Side-chain swaps in an antibody Fv against a cell-cycle regulation hit-like protein

The target is the cell-cycle regulation hit-like protein from Candidatus Kinetoplastibacterium.

Target sequence: MNDDCIFCKIIKKDLPAKIVFEDKEFIVFCDKNPIAKLHLLLVTRTHIESLQNISNNDSEWLGRMISIIPKLAIDNGCKDGFRIVSNAGINSGQEVPHLHFHILGGRDLHRKML

Starting Fv, with heavy and light chains each numbered sequentially: VH: QVQLQQSGAEVKKPGSSVKVSCKASGGTFNRSTISWVRQAPGQGLEWMGGIIVTYGLTNYAQKFQGRVTITADESTSTAYMELSSLRSEDTAVYYCAQSEGYFPIFEYWGKGTLVTVSS VL: SYVLTQPPSASGTPGQRVAISCSGSNSNSGKALVHWYQQLPGAAPKLLIYSNTNRASGVPDRFSGSNSGTSASLAISRLQSEDEADYYCAASWYNSYSAVFGGGTKVTVL

Predicted starting complex, target first:
Amino acid sequence: MNDDCIFCKIIKKDLPAKIVFEDKEFIVFCDKNPIAKLHLLLVTRTHIESLQNISNNDSEWLGRMISIIPKLAIDNGCKDGFRIVSNAGINSGQEVPHLHFHILGGRDLHRKML
Amino acid sequence: QVQLQQSGAEVKKPGSSVKVSCKASGGTFNRSTISWVRQAPGQGLEWMGGIIVTYGLTNYAQKFQGRVTITADESTSTAYMELSSLRSEDTAVYYCAQSEGYFPIFEYWGKGTLVTVSS
Amino acid sequence: SYVLTQPPSASGTPGQRVAISCSGSNSNSGKALVHWYQQLPGAAPKLLIYSNTNRASGVPDRFSGSNSGTSASLAISRLQSEDEADYYCAASWYNSYSAVFGGGTKVTVL
């Protein structure tokens, strides 16, 4: 836990969030300023800054993390497609230095991101 | 283009409070941070604090902790800085600055608000 | 408390290169992200460089920033008369959302 981290505060319930899913390893909540019809944040409960801090030793829990995403997207109306984004480090535009994936979907999702 | 419109100059007595406003236009206020930076006559820039508008989270410089209150109103895209227990050394130009995002990068600046504290 | 130190002044002639240092006072120096601002006489500050090396939109490429981990620097190449201004560094930290300004450097174009 990091006392200054926004996501650590949400995990501790010190900041409000609309929680969609949680377990012992992960928490999922709605982005407060969505850029798509579906905009969820899949967040590690442990404070890990970004994918820059990951090694081969982390592969099993990373696999569990990624495996949550398809059901979350489908159950929230995005069976025809969704986008996953993780910004790692300041030059990627990461705003909260706590490992998370954006899950984006819906009709207004910009197709030409890349 | 982001534009920041600050409230007008004020003259205050020692011991009173001042509340300066900062109205933003041309950007995404809800995703931004509004910071307050002051500059006493002939002196350098001094960060006072800021608010991460998305979460309503404030961060204050230790020097001002307990005397400064920063708030934001998303419906009017306006941030406020209130400084209490004013002293003559609080005479300064007070700038608001906006960052797109949460980090205090001070990407866009208001024109400043002169606050004069004198008896 | 964290202190950023800048030289109080620097000067050069048109066409020269001028560099301004920005040094931190304690153990957090190497983790700071350094930003640079120009303040023309009577005006609000303007962002030049953010996060050590990134030029803000519309800033000419003759302005550049660097950070060696112990000291940051702003360089102005091909110095022009309109570059006469006060220059401030600021530091922020990725993990705390706070900031500190240096004392400023007055650049004179001779």

Every structure and binding effect described here is a computational prediction, not a measurement.

The first mutant is heavy Y102W + light Y94G, and it is predicted to bind far more loosely than the start. Heavy Y102, in CDR-H3, lies against target I6, E95 and V96 and hydrogen bonds to E95 through its backbone. Light Y94, in CDR-L3, covers target E49, G89, I90, Q94 and P97 and hydrogen bonds to Q94. The mutant has no reliable modelled placement. Crowding by tryptophan and the gap left by glycine are both plausible causes. The start remains the working design.

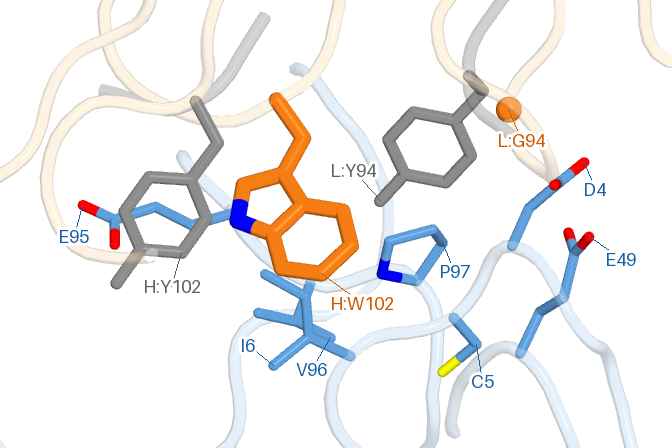
Heavy Y102W + light Y94G near target I6, E49, E95, V96 and P97, with old side chains in gray, new ones in orange and target residues in blue. The close-ups each come from a single predicted structure, whose polar contacts are dashed; the discussion ignores those that don't recur across predictions.

Carrying light Y94R alone, the binder is about unchanged in predicted binding. Arginine forms a salt bridge with target E49, still rests on I90 and P97, and hydrogen bonds to both the side chain and backbone of Q94. Its long stem and polar tip seem to stand in for the ring and hydroxyl. With no gain, the tyrosine stays.

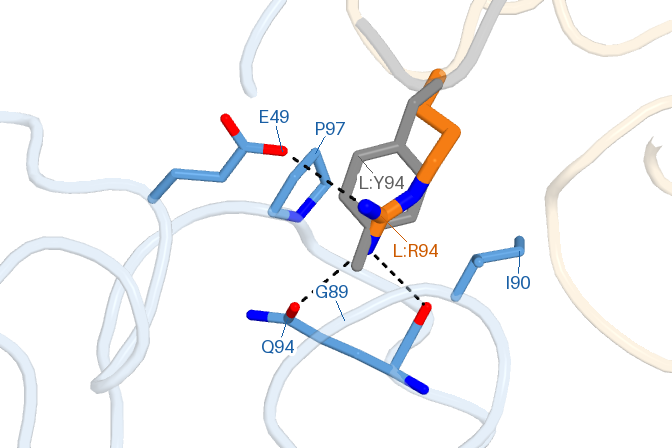
Light Y94R with target E49, G89, I90, Q94 and P97.

The next swap is light A32V, and the computed outcome is an improvement. Neither alanine nor valine at this CDR-L1 position keeps a steady contact with the target, so the contacts don't explain it. Valine may help set the shape of the loop, but that is a guess. This becomes the working design.

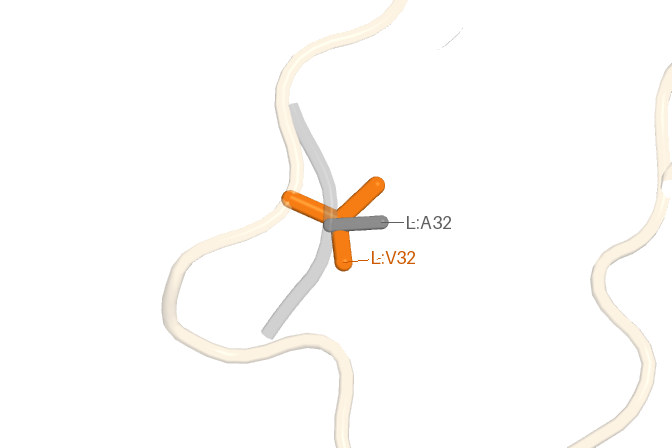
Light A32V, with no target residue close enough to draw.

Grafting heavy Y55L + heavy F103H + light K31R + light Y94V onto the working design greatly loosens its predicted grip. Beforehand, heavy Y55 in CDR-H2 sits against target I6, L15 and K32, heavy F103 in CDR-H3 meets target I90, E95 and P97, and light K31 in CDR-L1 forms a salt bridge with target E49. The mutant cannot be placed with confidence. Arginine keeps the charge, so I suspect the shrinking of the aromatic side chains, light Y94 included, though no swap is isolated. None is kept.

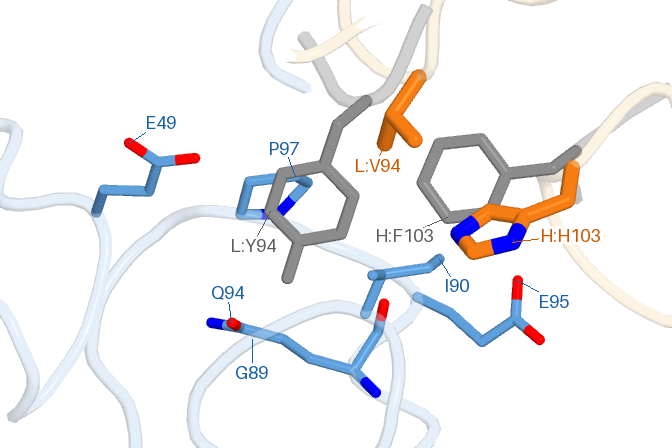
Light Y94V + heavy F103H laid onto the earlier design's pose, near target E49, I90, Q94, E95 and P97.

With heavy Y55Q + heavy G101Q, the binder is expected to hold the target far more loosely, and again no trustworthy pose emerges. Glutamine is a polar substitute for a ring lying on the hydrophobic target residues I6 and L15. Heavy G101 only grazes target E95, but giving it a side chain could crowd or reshape CDR-H3. Either might be responsible, and both are dropped.

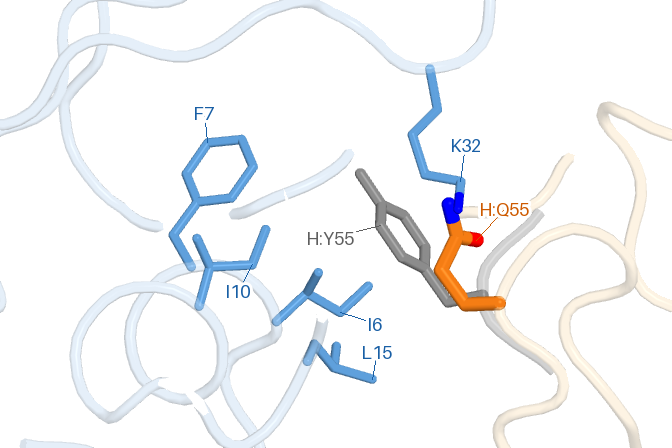
Heavy Y55Q laid onto the earlier design's pose, with target I6, F7, I10, L15 and K32.

Carrying heavy F103R + light Y94S, the binder is impaired in predicted binding. Heavy R103 keeps target I90 and finds a hydrogen bond to the Q94 backbone, but gives up the packing against E95 and P97. Light S94 only brushes target E49 and P97 and loses the bond to Q94. The new hydrogen bond apparently cannot pay for so much uncovered surface, and the working design stands.

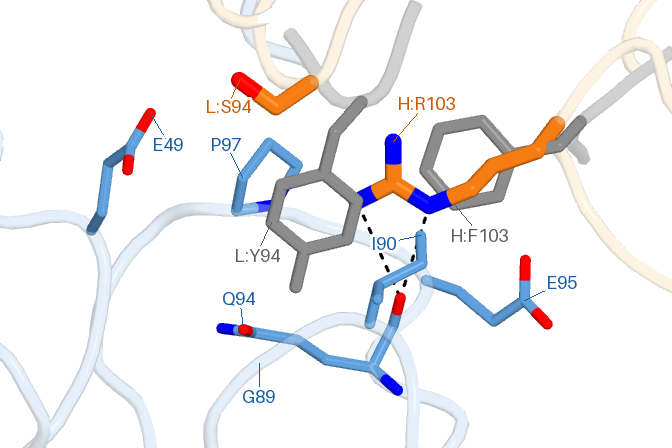
Light Y94S + heavy F103R near target E49, I90, Q94, E95 and P97.

Next comes heavy N30A + light Y94L, and the modelled result is a decline. In CDR-H1, heavy N30 has only a faint contact with target N33, while the alanine makes a backbone hydrogen bond to it. Light L94 hardly reaches target I90 and P97 and cannot hydrogen bond through its side chain. That looks like the likelier cost, and it suggests the position needs reach and a polar tip, which tyrosine and arginine share. Neither swap is kept.

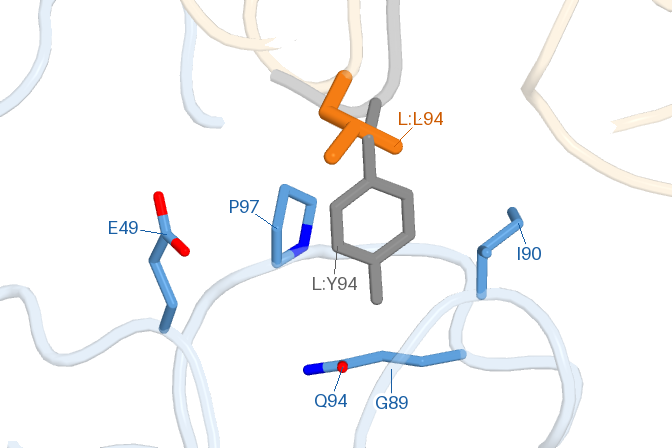
Light Y94L with target E49, G89, I90, Q94 and P97.

Putting heavy Y102W + light S96G into the working design sharply weakens its predicted hold, leaving no dependable pose. Light S96, in CDR-L3, only skims target D4, whereas heavy Y102 is in close contact with target I6, E95 and V96. Both mutants containing heavy W102 lose their placement, which hints that the larger ring doesn't fit. Each also introduces a glycine into CDR-L3, however, so the case is not settled. Both swaps are discarded.

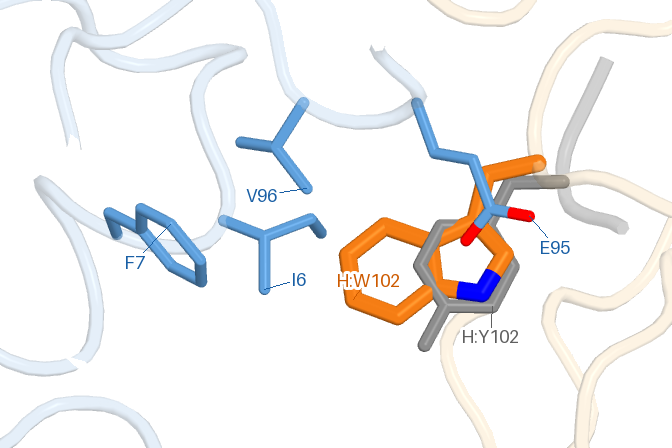
Heavy Y102W with target I6, F7, E95 and V96.

As for light Y97G, this mutant is predicted to bind far more loosely. The CDR-L3 tyrosine rests on target I6 and hydrogen bonds to the E95 backbone, and glycine keeps no steady contact. Heavy Y102 also loses its backbone bond to target E95. New contacts appear, from heavy R31 to target D31 (a salt bridge), heavy I52 to target I6 and heavy Y55 to target I10, but they don't compensate. This single swap suggests that light Y97 helps seat the interface around target E95, and the tyrosine stays.

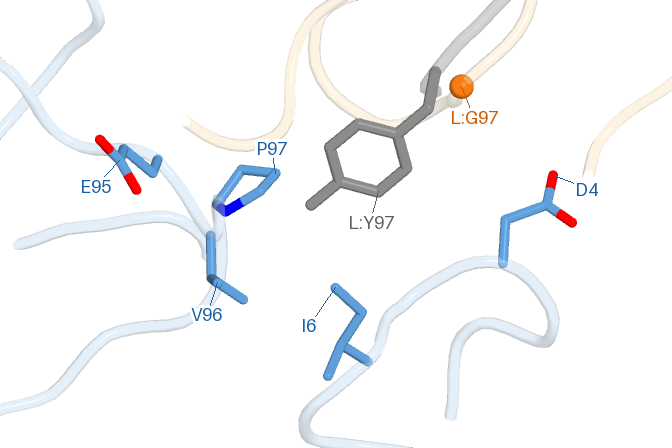
Light Y97G with target D4, I6, E95, V96 and P97.

Carrying light L33F + light S98R, the binder is improved in computed binding. Light position 33, in CDR-L1, touches target I90 before and after, and phenylalanine probably offers it a broader hydrophobic face. In CDR-L3, light S98 has no steady contact, while arginine just reaches the acidic target D4, where a positive charge could help. The credit can't be divided, and both go into the working design.

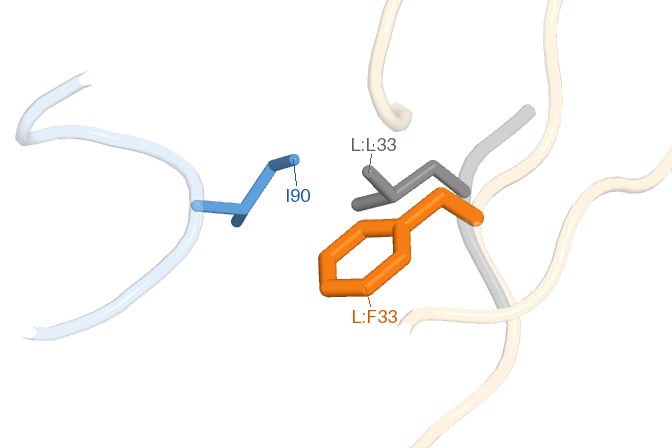
Light L33F beside target I90.

The following mutant is heavy V53I, and the prediction is essentially no change. This CDR-H2 position has no lasting target contact with either residue, so the extra carbon appears merely tolerated. The working design keeps valine.

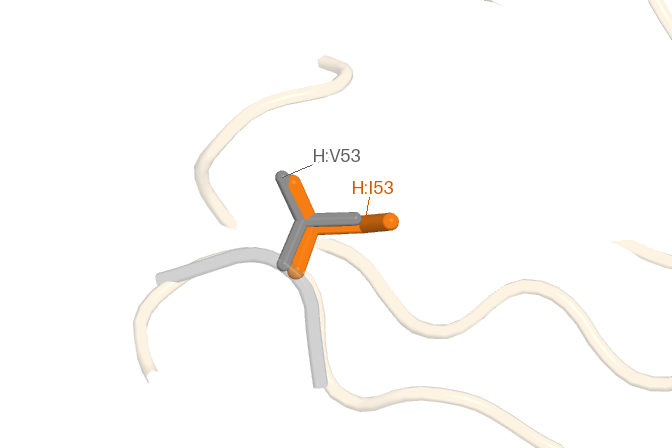
Heavy V53I, with no target residue near enough to show.

Adding heavy R31K + heavy F103Y loosens the modelled grip. Lysine in CDR-H1 lies against target N33 as arginine does. Heavy Y103 keeps target I90 and E95 but loses P97, perhaps because the hydroxyl shifts the ring. That is the visible loss, though the lysine may share the blame. Neither is carried forward.

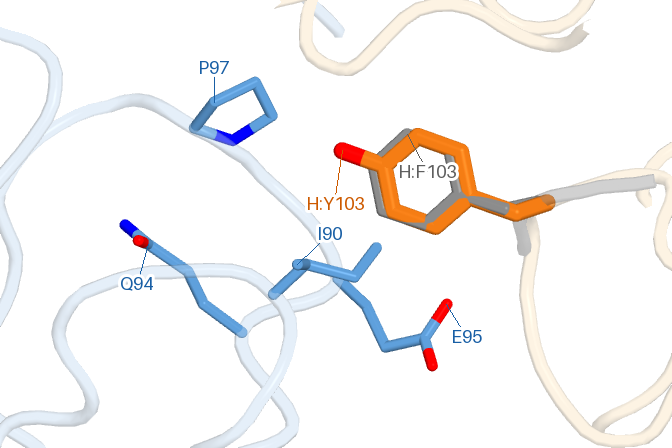
Heavy F103Y with target I90, Q94, E95 and P97.

With light S96Y, the binder is expected to bind more loosely. In the current working design the serine sits against target D4, and so does the tyrosine. The mutant even adds contacts, from heavy T54 to target K32, heavy L57 to target L15 and light Y94 to the target Q94 backbone. The contacts don't account for the decline, and the serine stays.

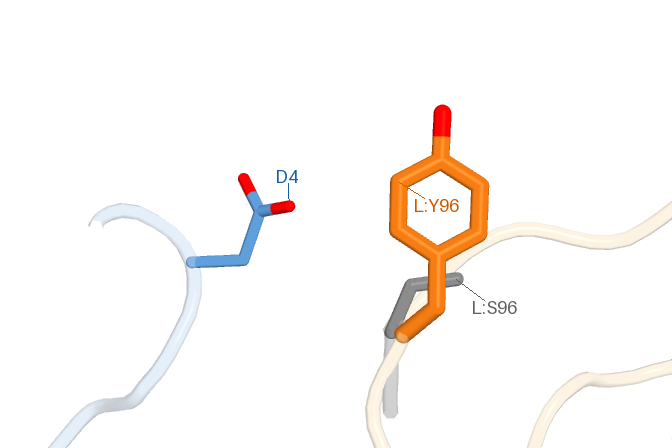
Light S96Y beside target D4.

Carrying heavy N30S + heavy F103R + light Y94R + light Y97R, the binder is severely impaired in predicted binding. Each arginine finds a salt bridge: heavy R103 with target E95, light R94 with target E49 and light R97 with target D4. Some hydrogen bonds appear too, including light N95 to target E49. Meanwhile heavy R103 loses target P97, light R94 loses target G89, I90 and Q94, and light R97 leaves target I6 and the E95 backbone. Heavy S30 gives up the hydrogen bonds that asparagine makes to target N33 in the working design. Light Y94R was neutral alone earlier, so the other swaps or the combination are probably responsible. Salt bridges seem a poor trade for this much ring packing, and nothing is kept.

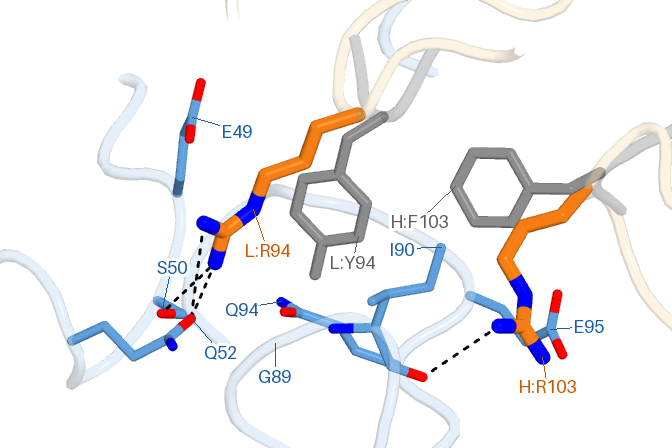
Light Y94R + heavy F103R near target E49, G89, I90, Q94 and E95.

Another mutant combines heavy N30R + heavy V53I + heavy I105T + light S51F, and the computed outcome is an improvement. Heavy R30 still hydrogen bonds to target N33, now lies along it as well, and reaches the K32 backbone. In CDR-L2, light S51 only grazes target I90, whereas phenylalanine settles against it. Heavy positions 53 and 105 have no steady target contact before or after, and heavy V53I alone was neutral. Heavy R30 and light F51 are therefore the likeliest contributors, although neither is isolated. All four swaps are kept.

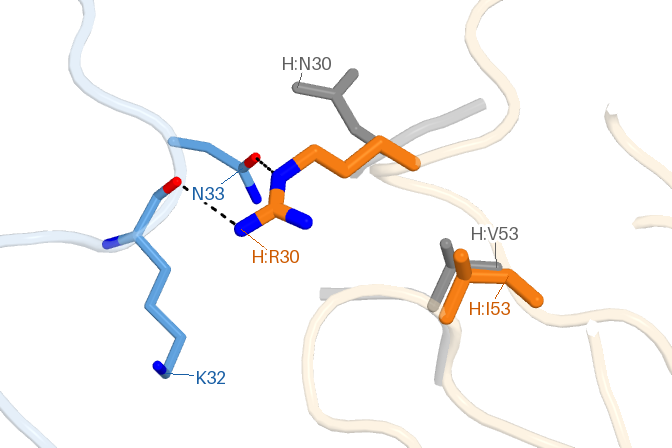
Heavy N30R + heavy V53I, with target K32 and N33.

That makes the best design overall, with a confidently modelled interface and far better predicted binding than the start. It carries heavy N30R + V53I + I105T and light A32V + L33F + S51F + S98R.

Final sequence: VH: QVQLQQSGAEVKKPGSSVKVSCKASGGTFRRSTISWVRQAPGQGLEWMGGIIITYGLTNYAQKFQGRVTITADESTSTAYMELSSLRSEDTAVYYCAQSEGYFPTFEYWGKGTLVTVSS VL: SYVLTQPPSASGTPGQRVAISCSGSNSNSGKVFVHWYQQLPGAAPKLLIYFNTNRASGVPDRFSGSNSGTSASLAISRLQSEDEADYYCAASWYNSYRAVFGGGTKVTVL

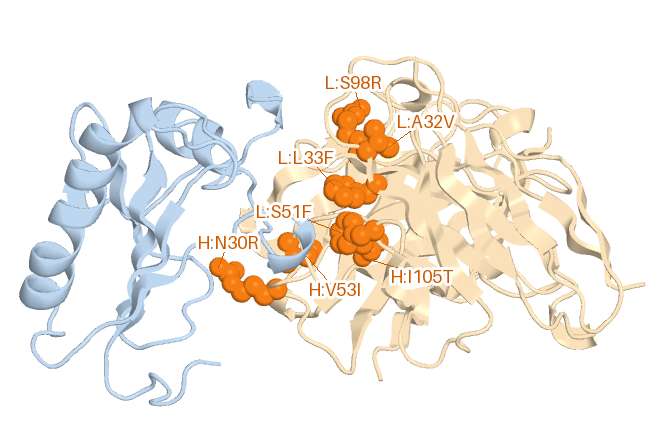
The final complex, with the target in pale blue, the binder in pale orange and side chains that differ from the start as orange spheres.

The predictions favor a binder that keeps its aromatic core. That means tyrosines at heavy 55, heavy 102 and light 97 around target I6, with the last two also hydrogen bonding to E95, and phenylalanine at heavy 103 against target I90, E95 and P97. Light 97 has the clearest evidence, since the others were only changed in combination. Light 94 appears to need a long side chain with a polar end that reaches target Q94, either tyrosine or arginine.

Around that core, the predictions favor more hydrophobic cover on target I90, from phenylalanines at light 33 and 51, and a long hydrogen bond donor at heavy 30 for target K32 and N33. Light K31 supplies a salt bridge to target E49, and valine at light 32 helps without a steady contact. They argue against shrinking the core rings or trading several for arginines at once, against tyrosine at light 96, and more tentatively against tryptophan at heavy 102 or tyrosine at heavy 103.